Designing a nanobody against a bacterial glutaredoxin

The target is a glutaredoxin, a small redox protein, from Gammaproteobacteria. The site comprises two helical stretches, adjoining loops and the C-terminal tail.

Target sequence: MAKIEIYTKHYCPHCKAAKHTLKRLGLTYREIEVSDNPTRLNEMKNRSQRRTVPQIFVGDHHVGGNDDLVASIRSGNFEQILERQGITHNAK

Starting nanobody: QLQLVESGGGLVQAGGSMRLSCAASGTSRIVLAGWHRQAPGKQRELVAKILFRRPAYDDSVKGRFTISRDNTKNTVYLQMNSLKVEDTAVYYCAAIGSYDLDEDYWGQGTQVTVSS

Every structure and binding outcome here is computed, with nothing measured. Numbering runs sequentially along each chain and follows no antibody scheme. Each step alters the working design, the best nanobody so far, and its changes carry forward only where stated. Residues are the nanobody's unless marked as the target's.

In CDR1, R29 hydrogen-bonds to the backbone of target I73 and R74. In CDR2, F52 rests against target F78, E79 and L82, while D102 in CDR3 grazes target H20 and R24. Does R29I/F52L/D102N weaken predicted binding?

Result: Yes, predicted binding is far weaker. No reliable bound arrangement emerges, so contacts cannot show which change is responsible.

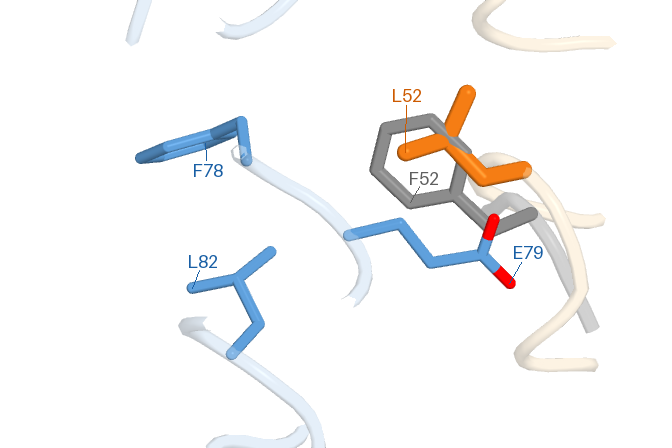
F52L beside target F78, E79 and L82, with the old side chain gray, the new one orange and target residues blue. In every panel, a dashed line is a polar contact in that particular model; the text follows the consensus of the predictions, so the two can differ.

S98 in CDR3 hydrogen-bonds through its backbone to target R74, also a partner of R29. Could R29S/S98V tighten the predicted hold?

Result: No, the modelled hold stays similar. S29 finds no lasting partner, while V98 keeps the backbone bond and adds packing against target R74. A loss and a gain may cancel.

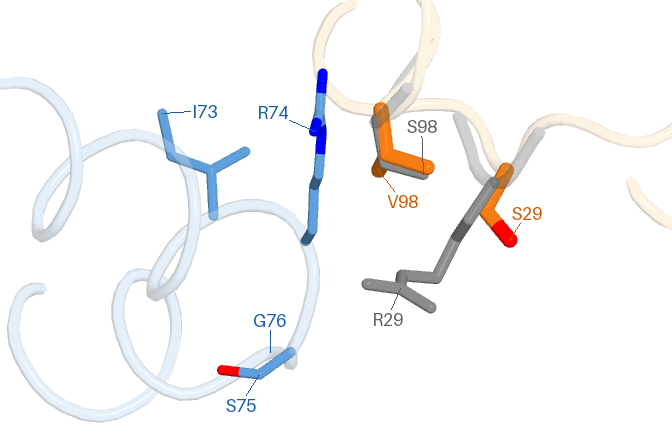
R29S/S98V near target I73, R74, S75 and G76.

Y57 in CDR2 only brushes target A91. Does Y57W improve predicted affinity?

Result: No, computed affinity is steady. Tryptophan is just as peripheral, which probably explains the tolerance, although S98 loses its bond to target R74.

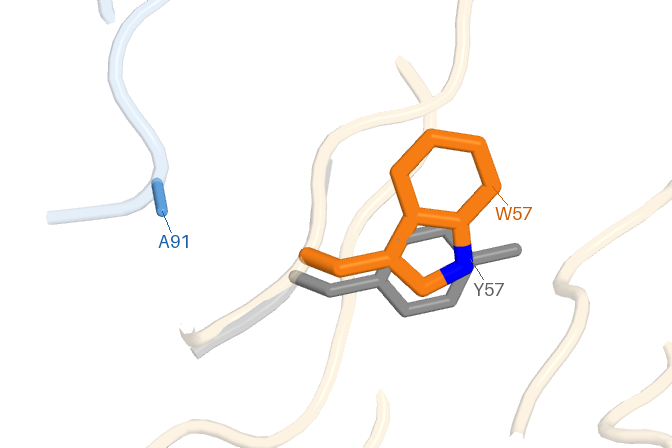
Y57W beside target A91.

F52 lies on target F78, E79 and L82, with D102 at the interface's edge. With F52Y/D102E, is the nanobody predicted to become less sticky?

Result: No, it is expected to be about equally sticky. Y52 retains target E79 and L82, and E102 stays marginal. Keeping an aromatic ring may preserve enough packing.

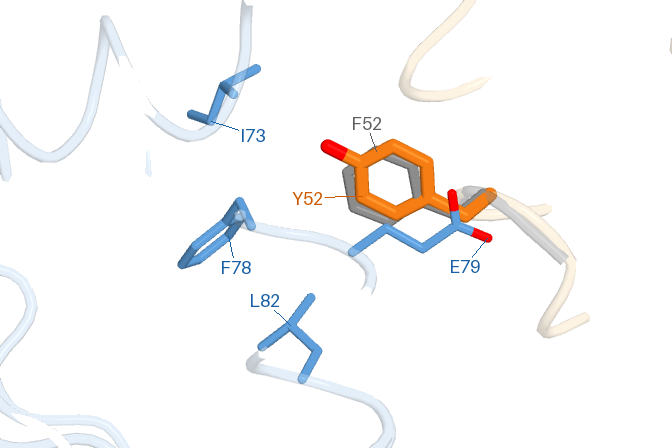
F52Y among target I73, F78, E79 and L82.

L32 in CDR1 leans on target L25, F52 covers the patch around target F78, and D58 in CDR2 skims target A91. Does L32I/F52I/D58E make a weaker predicted binder?

Result: Yes, it is modelled as weaker. I32 still meets target L25, but I52 misses target F78, E58 has no stable contact, and L51 loses some of its interactions. Branched isoleucines may fit less well, though no change is isolated.

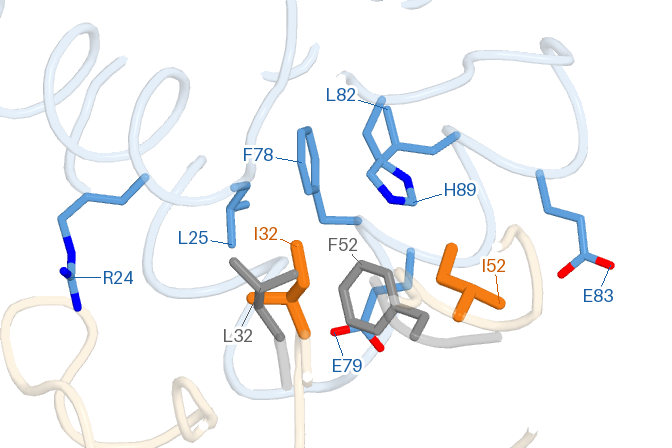
L32I and F52I with target L25, F78, E79 and L82.

The backbone of E103 in CDR3 hydrogen-bonds to target R24. Could E103Q give a tighter modelled hold?

Result: No, the predicted hold is much the same. Q103 hardly reaches target R24, suggesting that neither the bond nor this negative charge is essential.

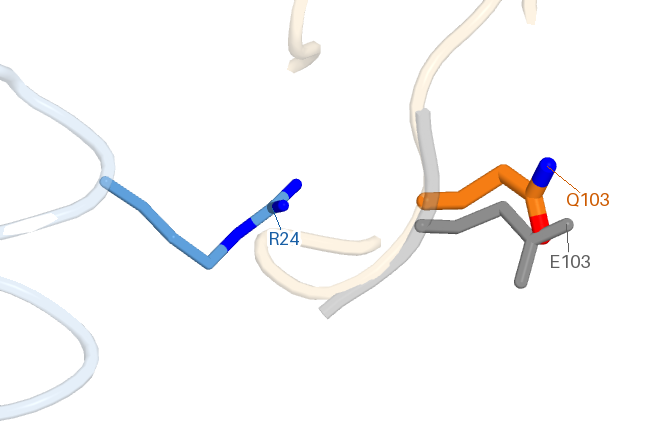
E103Q beside target R24.

V31 in CDR1 nestles against target L25 and I73. Does V31W raise computed affinity?

Result: No, predicted affinity drops. W31 additionally reaches target F78, E79 and L82, but L46 and K49 lose packing on the target's tail, and L51 on target L25. The bulky ring probably shifts the rest of the interface.

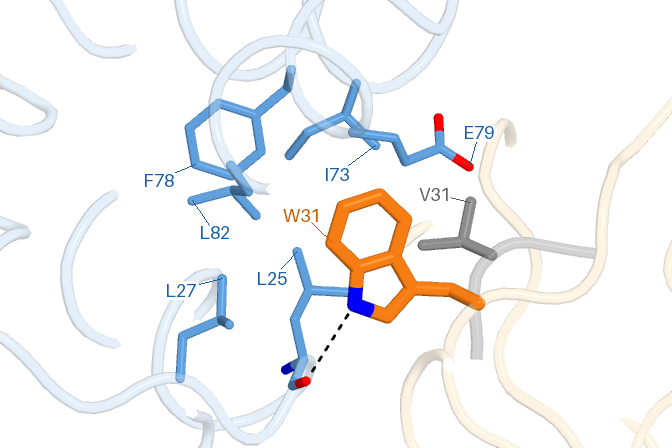
V31W among target L25, I73, F78, E79 and L82.

L51 in CDR2 contacts target L25, L27 and H89, also bonding to the last through its own backbone. Is L51R expected to make the nanobody less sticky?

Result: Yes, it is less sticky in the prediction. R51 makes only glancing contact, and K49 loses its packing on target H89 and its bond to target N90. A long, charged side chain seems ill suited to this leucine patch.

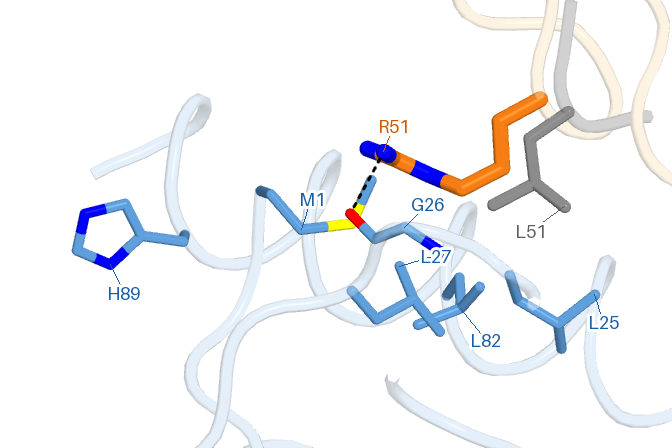
L51R near target L25, G26, L27 and H89.

L32 sits against target L25. Does L32Y weaken modelled binding?

Result: Yes, predicted binding is weaker. Y32 keeps that contact. S98 loses its backbone bond, but that also happens in neutral steps, so the contacts leave the drop unexplained.

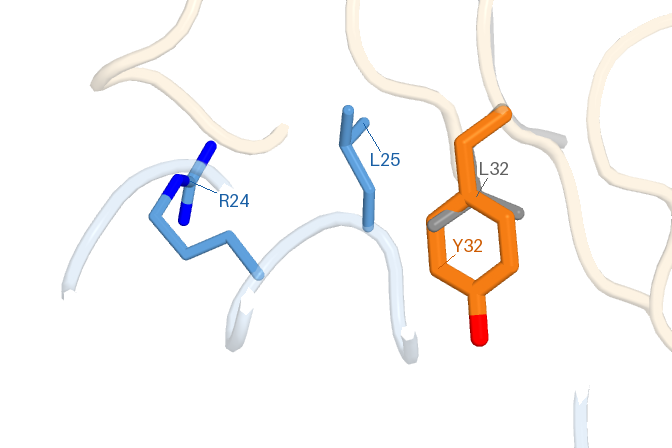
L32Y beside target R24 and L25.

L51 spans target L25, L27 and H89. Could L51S tighten the computed hold?

Result: No, the predicted hold stays comparable. S51 hydrogen-bonds to the backbone of target L25, and F52 takes over packing on target L25 and L27. Unlike arginine, small serine may leave its neighbor room to compensate.

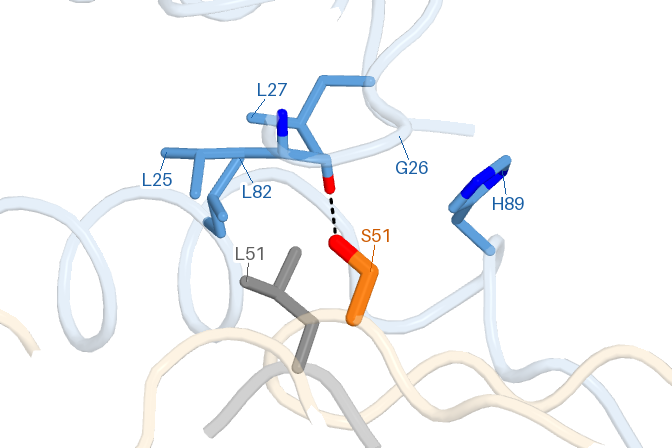
L51S near target L25, G26, L27 and H89.

K49 in CDR2 lies along target H89, N90 and A91, bonding to the backbone of target N90. I96 in CDR3 touches target R24. Does K49R/I96Q improve expected affinity?

Result: No, predicted affinity drops sharply, and the nanobody cannot be placed with confidence. Disturbing two parts of the interface together may be too much, but neither change can be singled out.

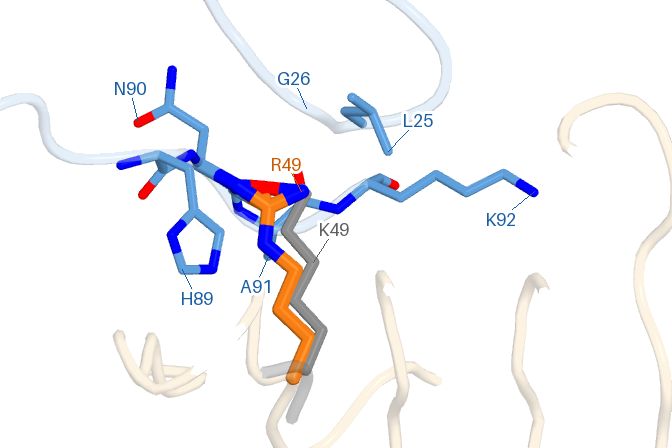
K49R with target H89, N90, A91 and K92.

L32 meets target L25, F52 meets target F78, E79 and L82, and D102 brushes target H20 and R24. Does L32F/F52Y/D102Y reduce predicted stickiness?

Result: Yes, the nanobody is modelled as less sticky. Y52 bonds to the backbone of target I73 but leaves target L82, and R29 loses its backbone partners. Given L32Y, a ring at position 32 is a plausible but unproven cause.

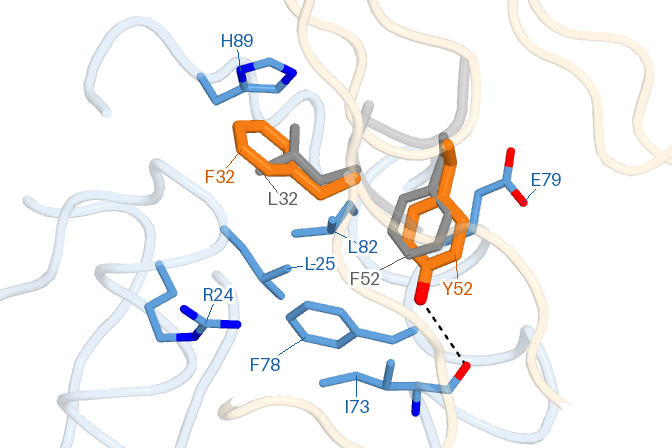
L32F and F52Y with target L25, I73, F78, E79 and L82.

Y99 in CDR3 rests on target R74, while D102 is peripheral. Does Y99F/D102N give a weaker computed binder?

Result: Not weaker, just about equivalent in the prediction. F99 bonds to target R74 through its backbone and N102 remains marginal, so the hydroxyl and the charge both appear dispensable.

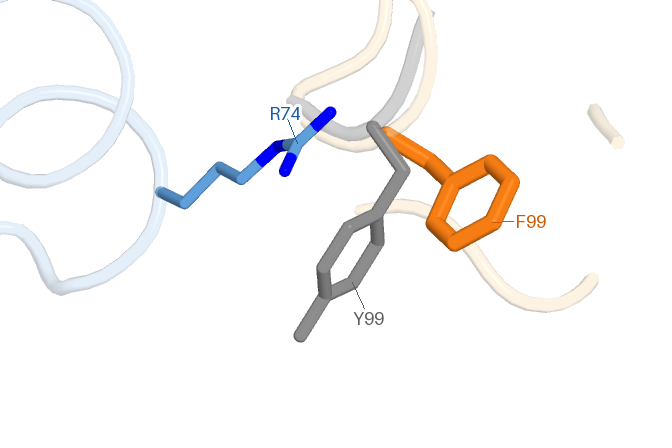
Y99F beside target R74.

R54 in CDR2 bonds to the backbone of target I87 and, through its own backbone, to target H89. S98 bonds to target R74. Could R54M/S98V tighten the predicted hold?

Result: Yes, the modelled hold is tighter, and both changes enter the working design. M54 packs against target L82 and V98 against target R74, each keeping its own backbone bond. Added nonpolar contact probably helps, though neither change is tested alone.

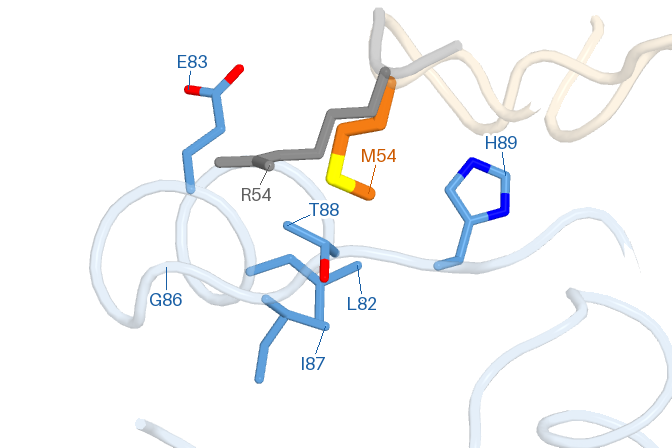
R54M near target L82, I87 and H89.

K49 now contacts target H89, A91 and the backbone of target N90, while D102 and E103 graze target R24. Does K49S/D102G/E103R improve modelled affinity?

Result: Yes, predicted affinity improves, and all three changes are kept. S49 hydrogen-bonds to target H89, while G102 and R103 remain at the fringe. A short polar residue may suit the target's tail, but altered CDR3 flexibility or charge could also contribute.

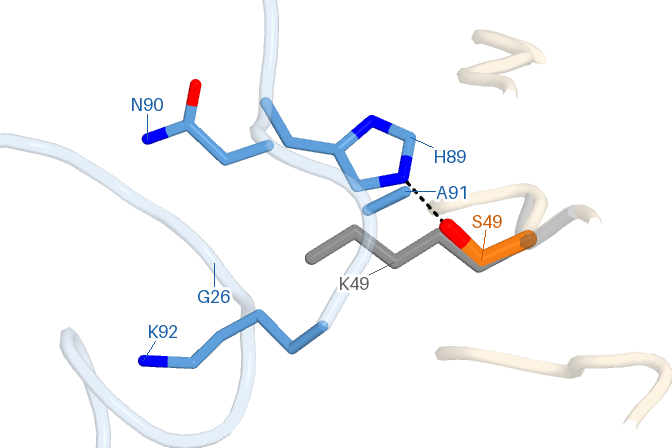
K49S with target H89, N90, A91 and K92.

P55 in CDR2 scarcely meets target H89. With P55Y, is the nanobody predicted to be less sticky?

Result: Yes, it is expected to be far less sticky. Y55 stays marginal, while M54 gains contact with target T88 but loses its backbone bond to target H89. Proline's rigid ring may be shaping the loop.

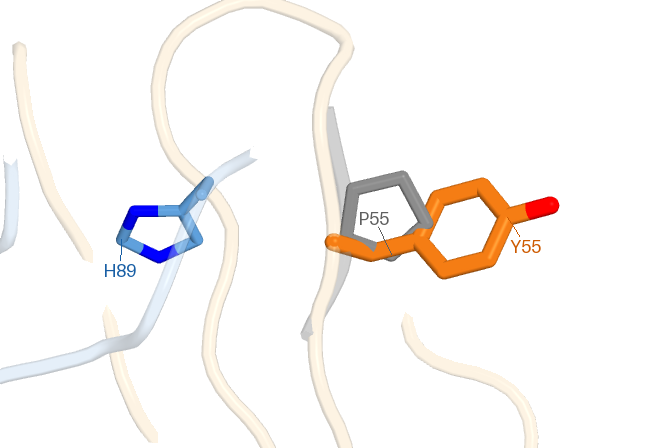
P55Y beside target H89.

R53 in CDR2 lightly touches target E79. Does R53H weaken predicted binding?

Result: No, computed binding is roughly equivalent, and R53 stays. H53 hydrogen-bonds to target E79, but a bond that competes with water may bring little benefit.

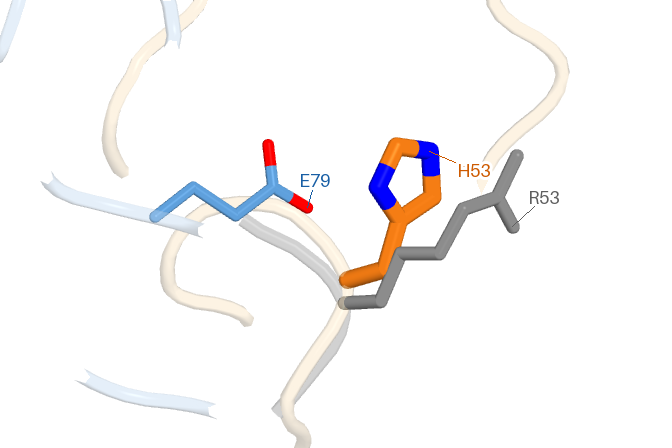
R53H beside target E79.

L32 still leans on target L25. Could L32R give a tighter modelled hold?

Result: Yes, the predicted hold tightens, and R32 joins the working design. It preserves the packing and adds hydrogen bonds to the backbone of target R24 and N90. Its hydrocarbon stem probably stands in for leucine while its tip links helix and tail, bonds that isoleucine, phenylalanine and tyrosine do not make here.

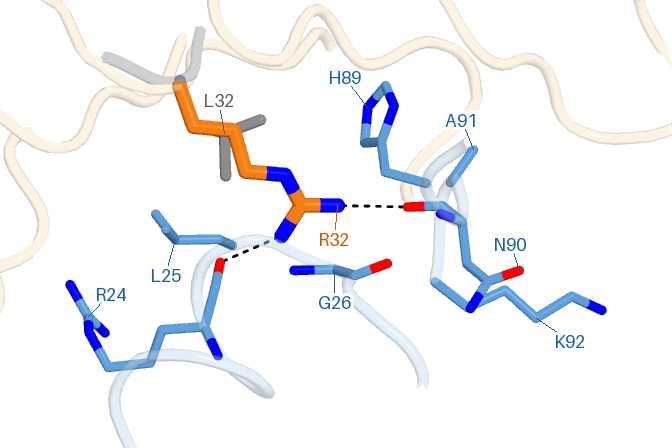
L32R among target R24, L25 and N90.

L51 remains against target L25, L27 and H89. Does L51W improve computed affinity?

Result: No, predicted affinity falls steeply. W51 also reaches target F78 and L82, but F52 loses target F78. With serine tolerated and arginine disfavored, crowding is a likely explanation.

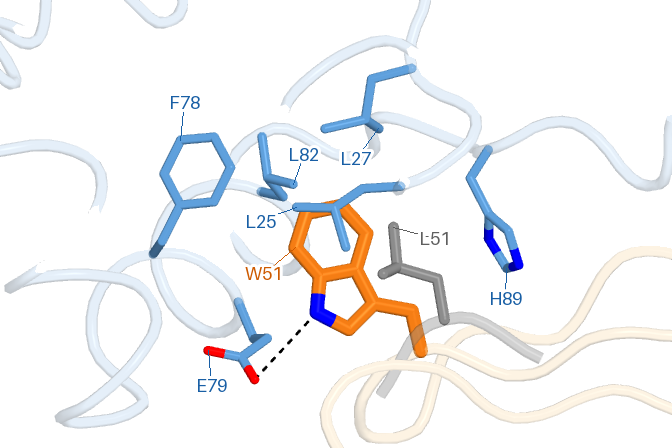
L51W among target L25, L27, F78, L82 and H89.

The best design overall carries L32R/K49S/R54M/S98V/D102G/E103R. It has a confidently modelled interface and is predicted to bind far better than the starting nanobody.

Final sequence: QLQLVESGGGLVQAGGSMRLSCAASGTSRIVRAGWHRQAPGKQRELVASILFRMPAYDDSVKGRFTISRDNTKNTVYLQMNSLKVEDTAVYYCAAIGVYDLGRDYWGQGTQVTVSS

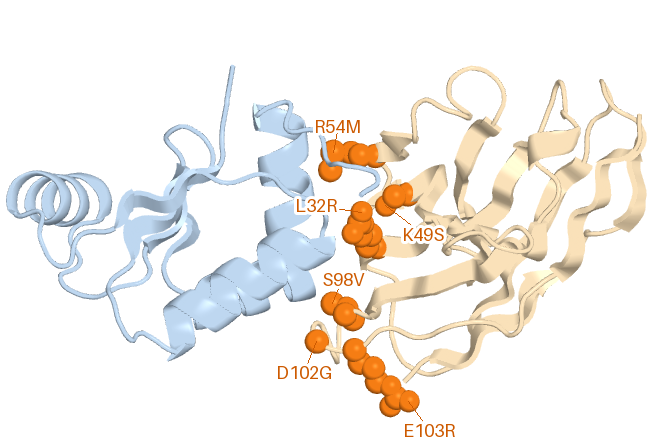
The final complex, with the target pale blue, the nanobody pale orange and the changed side chains as orange spheres.

The predictions favor a binder that covers the target's hydrophobic patches with moderately sized side chains: V31 and L101 at target I73, L51 at target L25 and L27, and an aromatic ring at position 52 near target F78 and L82. Nonpolar M54 and V98, favored as a pair, extend this cover over target L82 and R74.

Around that core, the predictions favor well-placed polar groups. Arginine at position 32 reaches the backbone of both the target's helix and its tail. D104 forms a salt bridge with target R24, against which I96 packs, and S49, favored together with G102 and R103, bonds to target H89. Framework L46 and CDR2 A56 support the target's tail.

Positions 53, 57, 99 and 103 appear tolerant. The predictions argue against tryptophan at 31, large side chains at 51, aromatic rings at 32 and tyrosine in place of P55. On this surface, a bigger side chain can touch more of the target and still lower predicted affinity, probably by displacing its neighbors.